The target is a winged helix-turn-helix domain-containing protein from Deinococcus malanensis, possibly a single domain of it: MPVPTYDELLEPTVHALQDLGGQATNTEIEQRVIERLSLSEDVVREPHGTTGQTSLAYRLAWARTYLKTSGYLQRVSTGVWQLTPEGLQATTVDPAQVKQMVRN

The starting binder is a nanobody: QVQLVESGGALVQPGGSLRLSCAASGFTVSGYASRWYRQAPGKEREWVAGMNDGGNLTSYEDSVKGRFTISRDDARNTVYLQMNSLKPEDTAVYYCNVPADGSYWGQGTQVTVSS

Computed backbone of the complex, before any changes:
Amino acid sequence: MPVPTYDELLEPTVHALQDLGGQATNTEIEQRVIERLSLSEDVVREPHGTTGQTSLAYRLAWARTYLKTSGYLQRVSTGVWQLTPEGLQATTVDPAQVKQMVRN
Amino acid sequence: QVQLVESGGALVQPGGSLRLSCAASGFTVSGYASRWYRQAPGKEREWVAGMNDGGNLTSYEDSVKGRFTISRDDARNTVYLQMNSLKPEDTAVYYCNVPADGSYWGQGTQVTVSS
């Protein structure tokens, strides 16, 4: 199975943060998303180019940025994120709506 | 000095109940999310339950839904995990976690579910 696209990671990221009480670090979010999606070790370990970063970590960073711009998420401090009230209450996240709000 | 201390772990028969406590000192838990994790022998630590800073949103890992309840007593600065209908699979060390500026953890309390 391929690494999920950032589109596919938007809703699981919100749900992961909800599980964790609405605030979490990058690493905590990633681990919870891996668990929710039952991602295989091969998917989790896939590298992003030669940067030393995994493709999953790279795409999750995009997903968090898009969720921030679209009003689901806010940064508390470096590497620490909190759901907005909208994010706390969200049951679904429509990738098409998020893309429309972000514009690039 | 910040501290989280878990207590209430015990040996219990299948079907039994336990309430775990996580007493906090040096900071106020009601300003933060609260979580319970567990670690069985030979396994990685896994998330069990979470609660937001307001105490009005709770979430549970699928295998414990309907059996476990996370709660908080703000007057006692203590987080709880009520565990009902316990199963041998619930045997683990249970950890309280608060993701404040240092990501505080307790030392854990052992729960053993065995005939």
């Amino acid at each position: 199975m391929p690494v999920p696209t950032y589109d596919e990671l938007l809703e699981p990221t919100v749900h992961a943060l909800q599980d964790l009480g609405g605030q979490a670090t990058n690493t905590e979010i990633e681990q919870r998303v891996i668990e929710r999606l039952s991602l295989s070790e091969d998917v989790v370990r896939e590298p992003h180019g030669t940067t030393g970063q995994t493709s999953l970590a790279y795409r999750l960073a995009w997903a968090r940025t898009y969720l921030k711009t679209s009003g689901y998420l806010q940064r508390v401090s470096t590497g620490v994120w909190q759901l907005t009230p909208e994010g706390l209450q969200a049951t679904t996240v429509d990738p098409a709506q998020v893309k429309q709000m972000v514009r690039n | 000095q910040v501290q989280l201390v878990e207590s209430g772990g015990a040996l219990v028969q299948p079907g039994g109940s336990l309430r775990l406590s996580c007493a906090a000192s040096g900071f106020t838990v009601s300003g933060y999310a609260s979580r319970w994790y567990r670690q069985a022998p030979g396994k990685e630590r896994e998330w069990v339950a979470g609660m937001n800073d307001g105490g009005n949103l709770t979430s549970y890992e699928d295998s414990v839904k309907g059996r476990f309840t996370i709660s908080r007593d703000d007057a006692r600065n203590t987080v709880y995990l009520q565990m009902n209908s316990l199963k041998p699979e619930d045997t683990a060390v249970y950890y309280c976690n608060v993701p404040a500026d240092g990501s505080y953890w307790g030392q854990g309390t052992q729960v053993t579910v065995s005939s």

The site centers on a target helix ending in Asp19 and Leu20, the loop residue Gly21, and a strand bearing Gln23. Another helix contributes Glu28 and Arg32. Residues are numbered sequentially along each chain, not by an antibody scheme.

In CDR1, the nanobody's first binding loop, Arg35 forms a salt bridge with target Glu28, rests against Leu20 and hydrogen-bonds to the backbone of Leu20 and Gln23. Framework Trp47 hydrogen-bonds to the backbone of target Asp19 and contacts Asp19, Leu20 and Arg32. Binder Ala33 and Asn52 meet target Gly21, while binder Ser59 meets Asp19. All structures and outcomes here are computed predictions, with nothing measured in a laboratory.

## Round 1: positions 35 and 103

Changing arginine 35 to lysine and serine 103 to threonine is predicted to be very harmful. The nanobody can no longer be placed reliably on the target. Lysine keeps the charge but lacks the branched guanidinium group that reaches both target Glu28 and the nearby backbone. This is the likelier cause, since Ser103 in CDR3 only grazes target Glu28, but the substitutions are not tested separately.

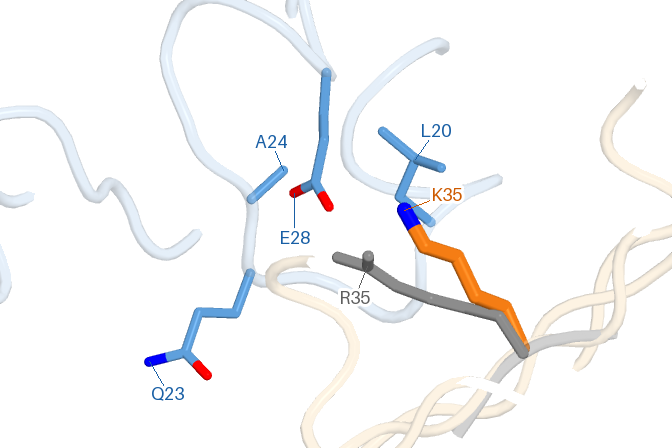
Arginine 35 (gray) to lysine (orange), laid onto the earlier pose, with target Leu20, Gln23 and Glu28 in blue. These views use one predicted model apiece and draw its polar contacts as dashes; the text follows the consensus of the predictions, so the two can differ.

## Round 2: positions 52 and 97

Asparagine 52 to tyrosine, together with asparagine 97 to histidine, ranks far worse than the start. No dependable complex emerges. Asn52 in CDR2 lies against target Gly21, where an aromatic ring may not fit, although replacing Asn97 in CDR3, at the fringe of target Glu28, could also matter.

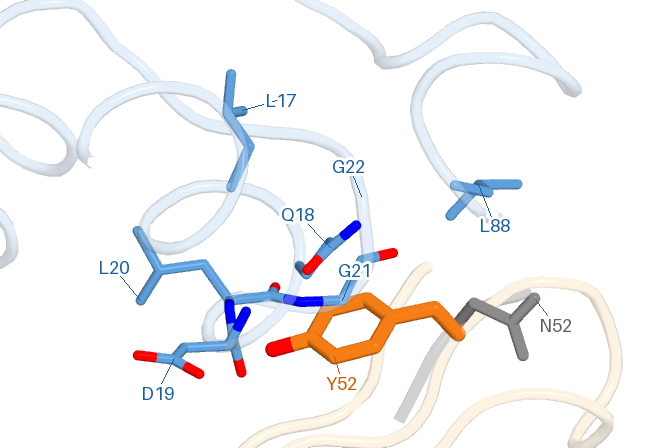
Asparagine 52 to tyrosine, laid onto the earlier pose, near target Asp19, Leu20 and Gly21.

## Round 3: position 33

Alanine 33 to proline comes out ahead in the prediction and becomes the current lead. Both residues contact target Gly21. Elsewhere, binder Ser59 gains a hydrogen bond to target Asp19, and Trp47 loses contact with target Leu20. Proline restricts backbone motion, so it may hold CDR1 in a shape suited to the target loop.

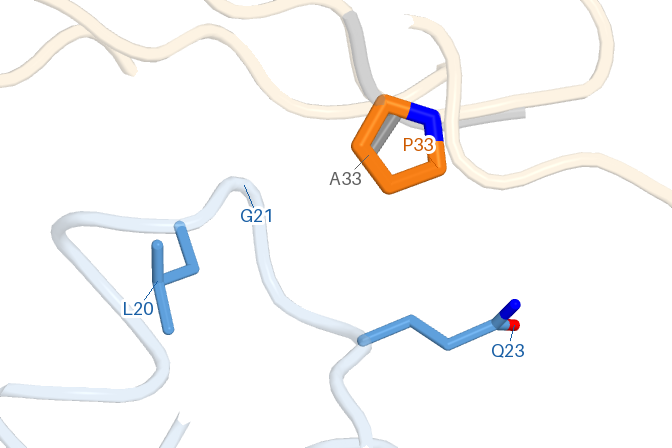
Alanine 33 to proline, with target Leu20, Gly21 and Gln23.

## Round 4: position 34

Serine 34 to methionine underperforms the current lead in silico. Neither residue makes a steady target contact, so the interface offers no direct explanation. The larger side chain might disturb CDR1 between Pro33 and Arg35.

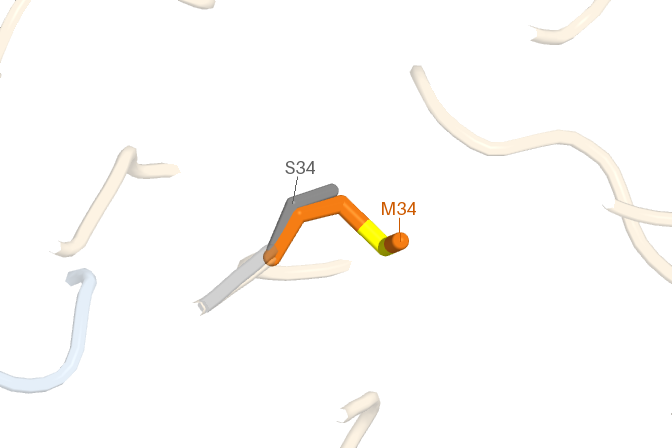
Serine 34 to methionine, with no target residue close enough to draw.

## Round 5: positions 53 and 59

With aspartate 53 to asparagine and serine 59 to valine, the design ranks far worse. Position 53 still only brushes target Gly21. Val59 keeps contact with target Asp19 but has no hydroxyl for serine's hydrogen bond, a plausible cost, though either substitution could be responsible. New contacts from binder Pro33 to target Gln23 and binder Leu57 to target Leu88 do not compensate.

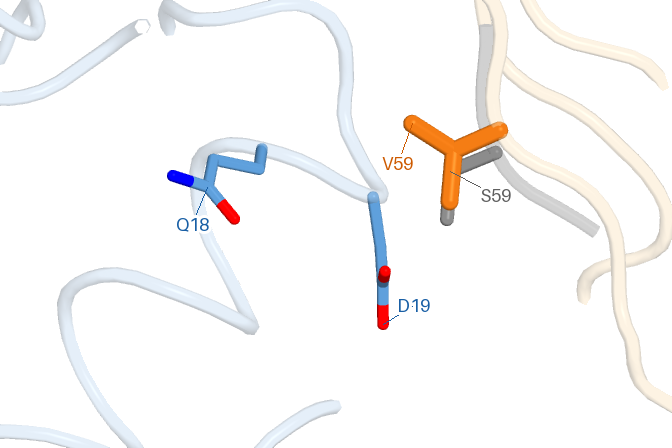
Serine 59 to valine, with target Gln18 and Asp19.

## Round 6: position 35

Arginine 35 to phenylalanine is predicted to impair binding severely. The binder's placement becomes uncertain. A phenyl ring could in principle lie against target Leu20, but it supplies neither the charge for Glu28 nor donors for the target backbone, suggesting that bulk alone is insufficient here.

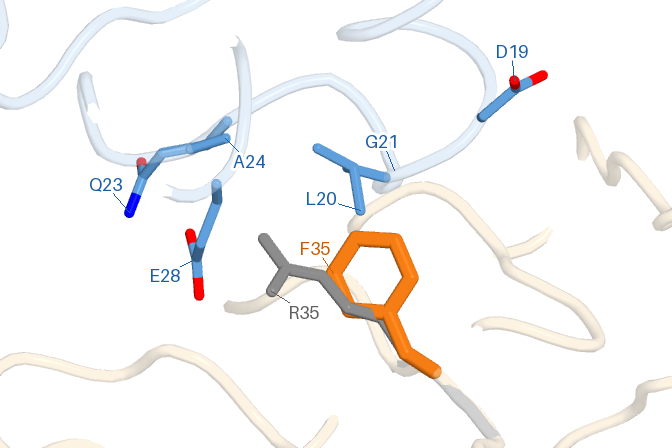
Arginine 35 to phenylalanine, laid onto the earlier pose, near target Leu20, Gln23 and Glu28.

## Round 7: position 59

Serine 59 to asparagine comes out far behind in the prediction. Asn59 touches target Gln18 and Asp19, but trades the hydrogen bond with Asp19 for one to the Gln18 backbone. The new geometry may be less favorable, although the contacts hardly explain so large a loss.

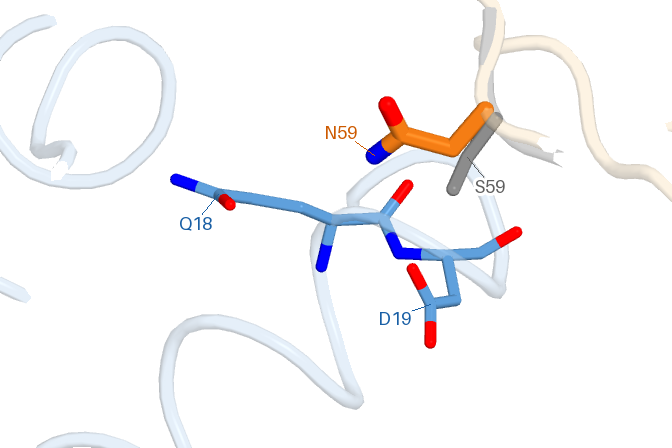
Serine 59 to asparagine, with target Gln18 and Asp19.

## Round 8: position 59

Serine 59 to glycine is predicted to be harmful, though less so than asparagine. Without a side chain, the position loses its hydrogen bond to target Asp19 and all steady target contact. That loss probably outweighs a new contact between binder Pro33 and target Gln23.

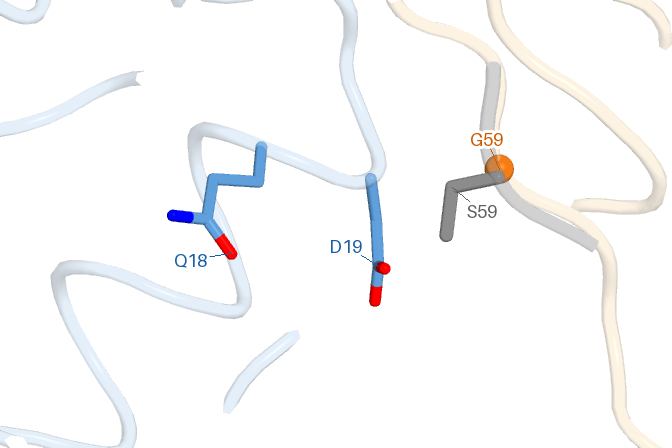
Serine 59 to glycine, with target Gln18 and Asp19.

## Round 9: positions 57 and 59

Combining leucine 57 to aspartate with serine 59 to glutamine gives a design that greatly underperforms in silico. It has no reliable docking position. In the current lead, these CDR2 residues meet target Gln18 and Asp19, respectively. An added negative charge near Asp19 may be repelled, or glutamine may fit poorly in serine's place.

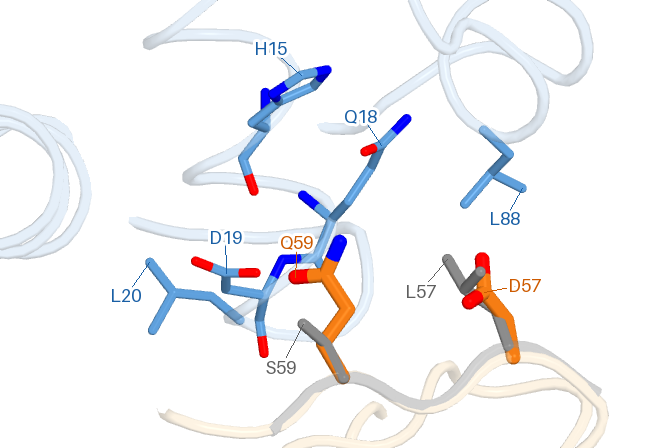
Leucine 57 to aspartate and serine 59 to glutamine, laid onto the earlier pose, near target His15, Gln18 and Asp19.

## Round 10: position 99

Proline 99 to leucine is predicted to improve binding, and it joins Pro33 in the current lead. Pro99 in CDR3 scarcely reaches target Gln23, whereas leucine settles against both Gln23 and Ala24. Its longer nonpolar side chain appears to fill space over the target strand.

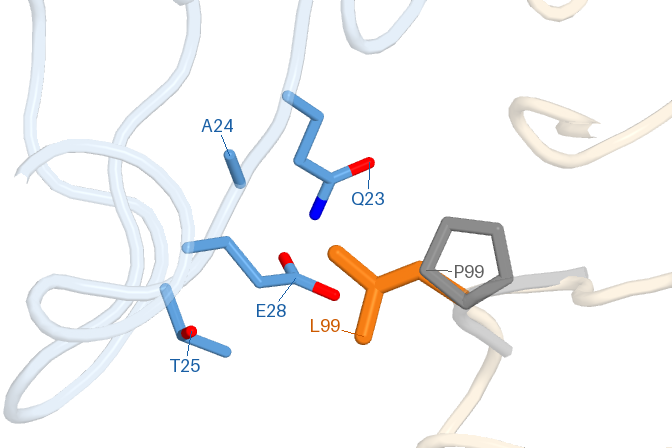
Proline 99 to leucine, with target Gln23, Ala24, Thr25 and Glu28.

## Round 11: positions 33 and 99

Proline 33 to alanine, paired with leucine 99 to tyrosine, ranks far worse than the current lead. The complex is too uncertain for its contacts to be read. Alanine undoes the earlier gain beside target Gly21, and tyrosine may be too bulky for the surface at Gln23 and Ala24. Their separate shares are unknown.

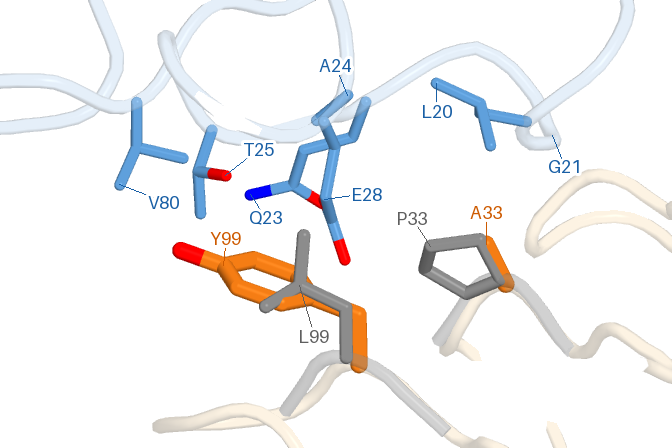
Proline 33 to alanine and leucine 99 to tyrosine, laid onto the earlier pose, near target Gly21, Gln23 and Ala24.

## Round 12: position 50

Glycine 50 to threonine is predicted to be very harmful. No convincing binding arrangement remains. Gly50 in CDR2 makes only marginal contact with target Asp19, but its lack of a side chain may let the helix approach closely. Branched threonine could crowd that space or strain the binder's backbone.

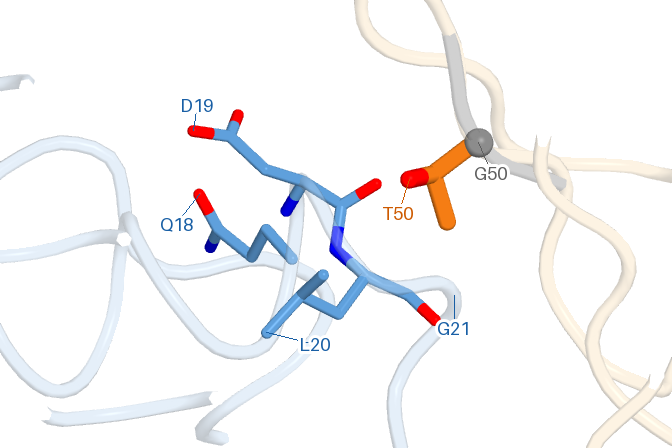
Glycine 50 to threonine, laid onto the earlier pose, near target Asp19, Leu20 and Gly21.

## Round 13: positions 35 and 103

A variant carrying arginine 35 to asparagine and serine 103 to histidine comes out far behind in the prediction. Its orientation on the target is unresolved. Short, neutral asparagine cannot reproduce the salt bridge to target Glu28, which fits the earlier losses at position 35. Histidine near the same glutamate may also contribute.

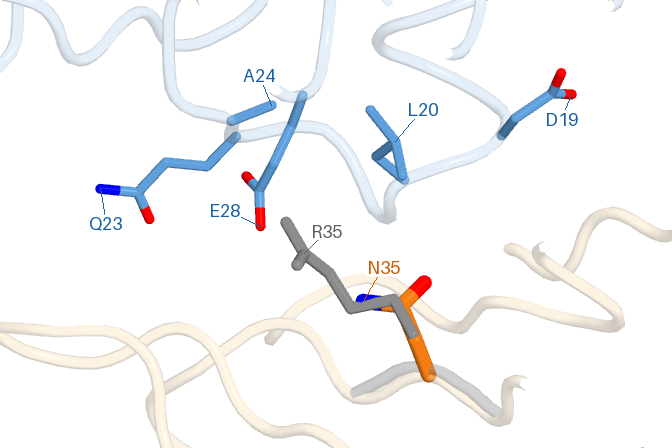
Arginine 35 to asparagine, laid onto the earlier pose, near target Leu20, Gln23 and Glu28.

## Round 14: position 99

Leucine 99 to histidine underperforms in silico by a wide margin. The modelled complex becomes unreliable. A flat, polar ring presumably matches target Gln23 and Ala24 less well than leucine's aliphatic branches do.

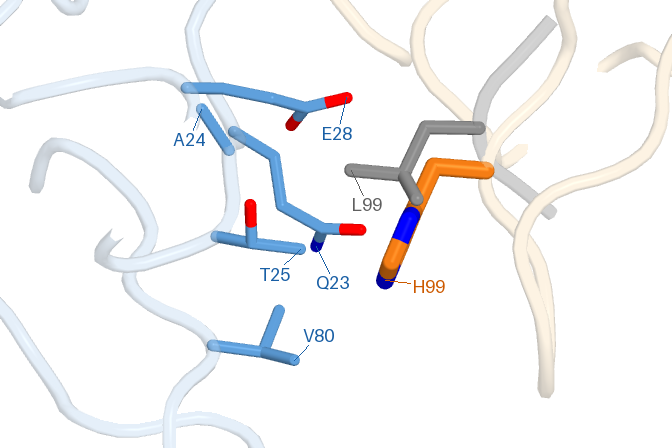
Leucine 99 to histidine, with target Gln23, Ala24 and Thr25.

## Round 15: position 33

Proline 33 to leucine is predicted to impair binding greatly. The nanobody loses its well-defined placement. Alanine and proline both fit against target Gly21, so leucine is probably too large, and it also gives up proline's backbone restraint.

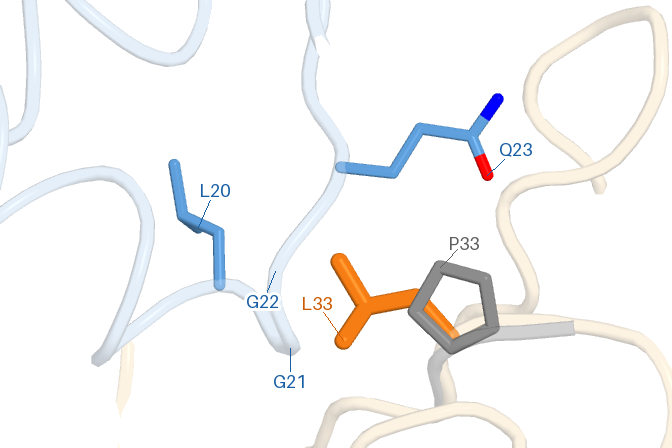
Proline 33 to leucine, laid onto the earlier pose, near target Leu20, Gly21 and Gln23.

## Round 16: position 51

Methionine 51 to tyrosine ranks far worse. Both residues only skim target Gly21, so the contacts do not explain the result. This position commonly faces into a nanobody's core, where a rigid ring might distort CDR2.

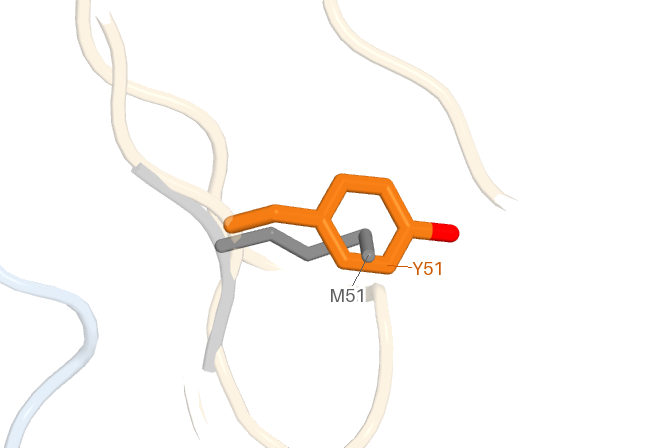
Methionine 51 to tyrosine, with no target residue close enough to draw.

## Round 17: positions 53 and 59

Aspartate 53 to proline with serine 59 to arginine outperforms the current lead in silico, and both substitutions are kept. Going into this round, Ser59 contacts target Asp19, with its hydrogen bond now directed to the Gln18 backbone. Arg59 lies against both residues, hydrogen-bonds to Gln18 and forms a salt bridge with Asp19, although it approaches the like charge of target Arg36. Binder Leu99 also gains contact with target Thr25.

The salt bridge is an attractive explanation, since position 53 stays at the margin of target Gly21. Proline may nevertheless help by stiffening CDR2, and neither substitution is tested alone.

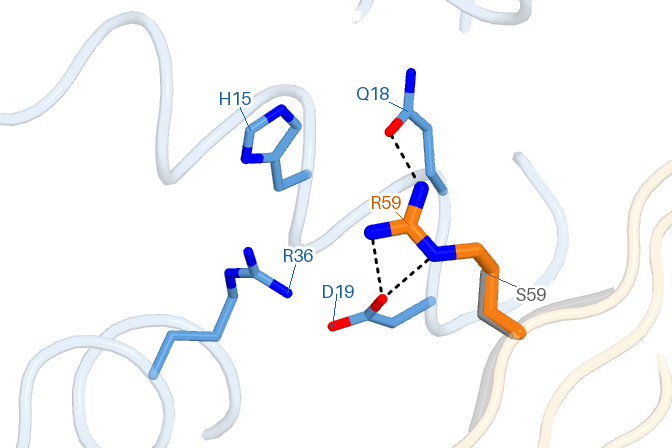
Serine 59 to arginine, with target His15, Gln18, Asp19 and Arg36.

## What the target asks of a binder

The best design carries Pro33, Pro53, Arg59 and Leu99, ranks far better than the start, and has a confidently predicted interface.

Its sequence is: QVQLVESGGALVQPGGSLRLSCAASGFTVSGYPSRWYRQAPGKEREWVAGMNPGGNLTRYEDSVKGRFTISRDDARNTVYLQMNSLKPEDTAVYYCNVLADGSYWGQGTQVTVSS

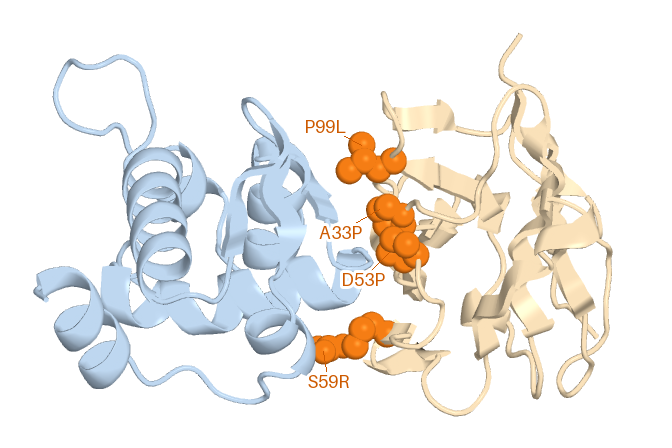
The final complex, with the target pale blue, the binder pale orange and the side chains that differ from the start as orange spheres.

The predictions favor a binder that meets the target's acidic residues with arginines and fits closely around the Gly21 loop. Binder Arg35 appears to be the anchor, pairing with target Glu28 while hydrogen-bonding to the backbone. Arg59, favored in combination with Pro53, pairs with target Asp19. Position 33 does best with compact, rigid proline, and position 99 with aliphatic leucine along target Gln23 to Thr25. Binder Trp47, Asn52 and Leu57 complete the interface, though none is varied on its own.

The same predictions argue against replacing Arg35, adding bulk such as leucine at 33 or threonine at 50, and placing an aromatic ring at 99. At 59, serine is preferred to glycine or asparagine, and valine and glutamine appear only in poorly ranked pairs. Ser34 and Met51 are best retained too: larger residues there are predicted to impair binding even though these positions have little or no contact with the target.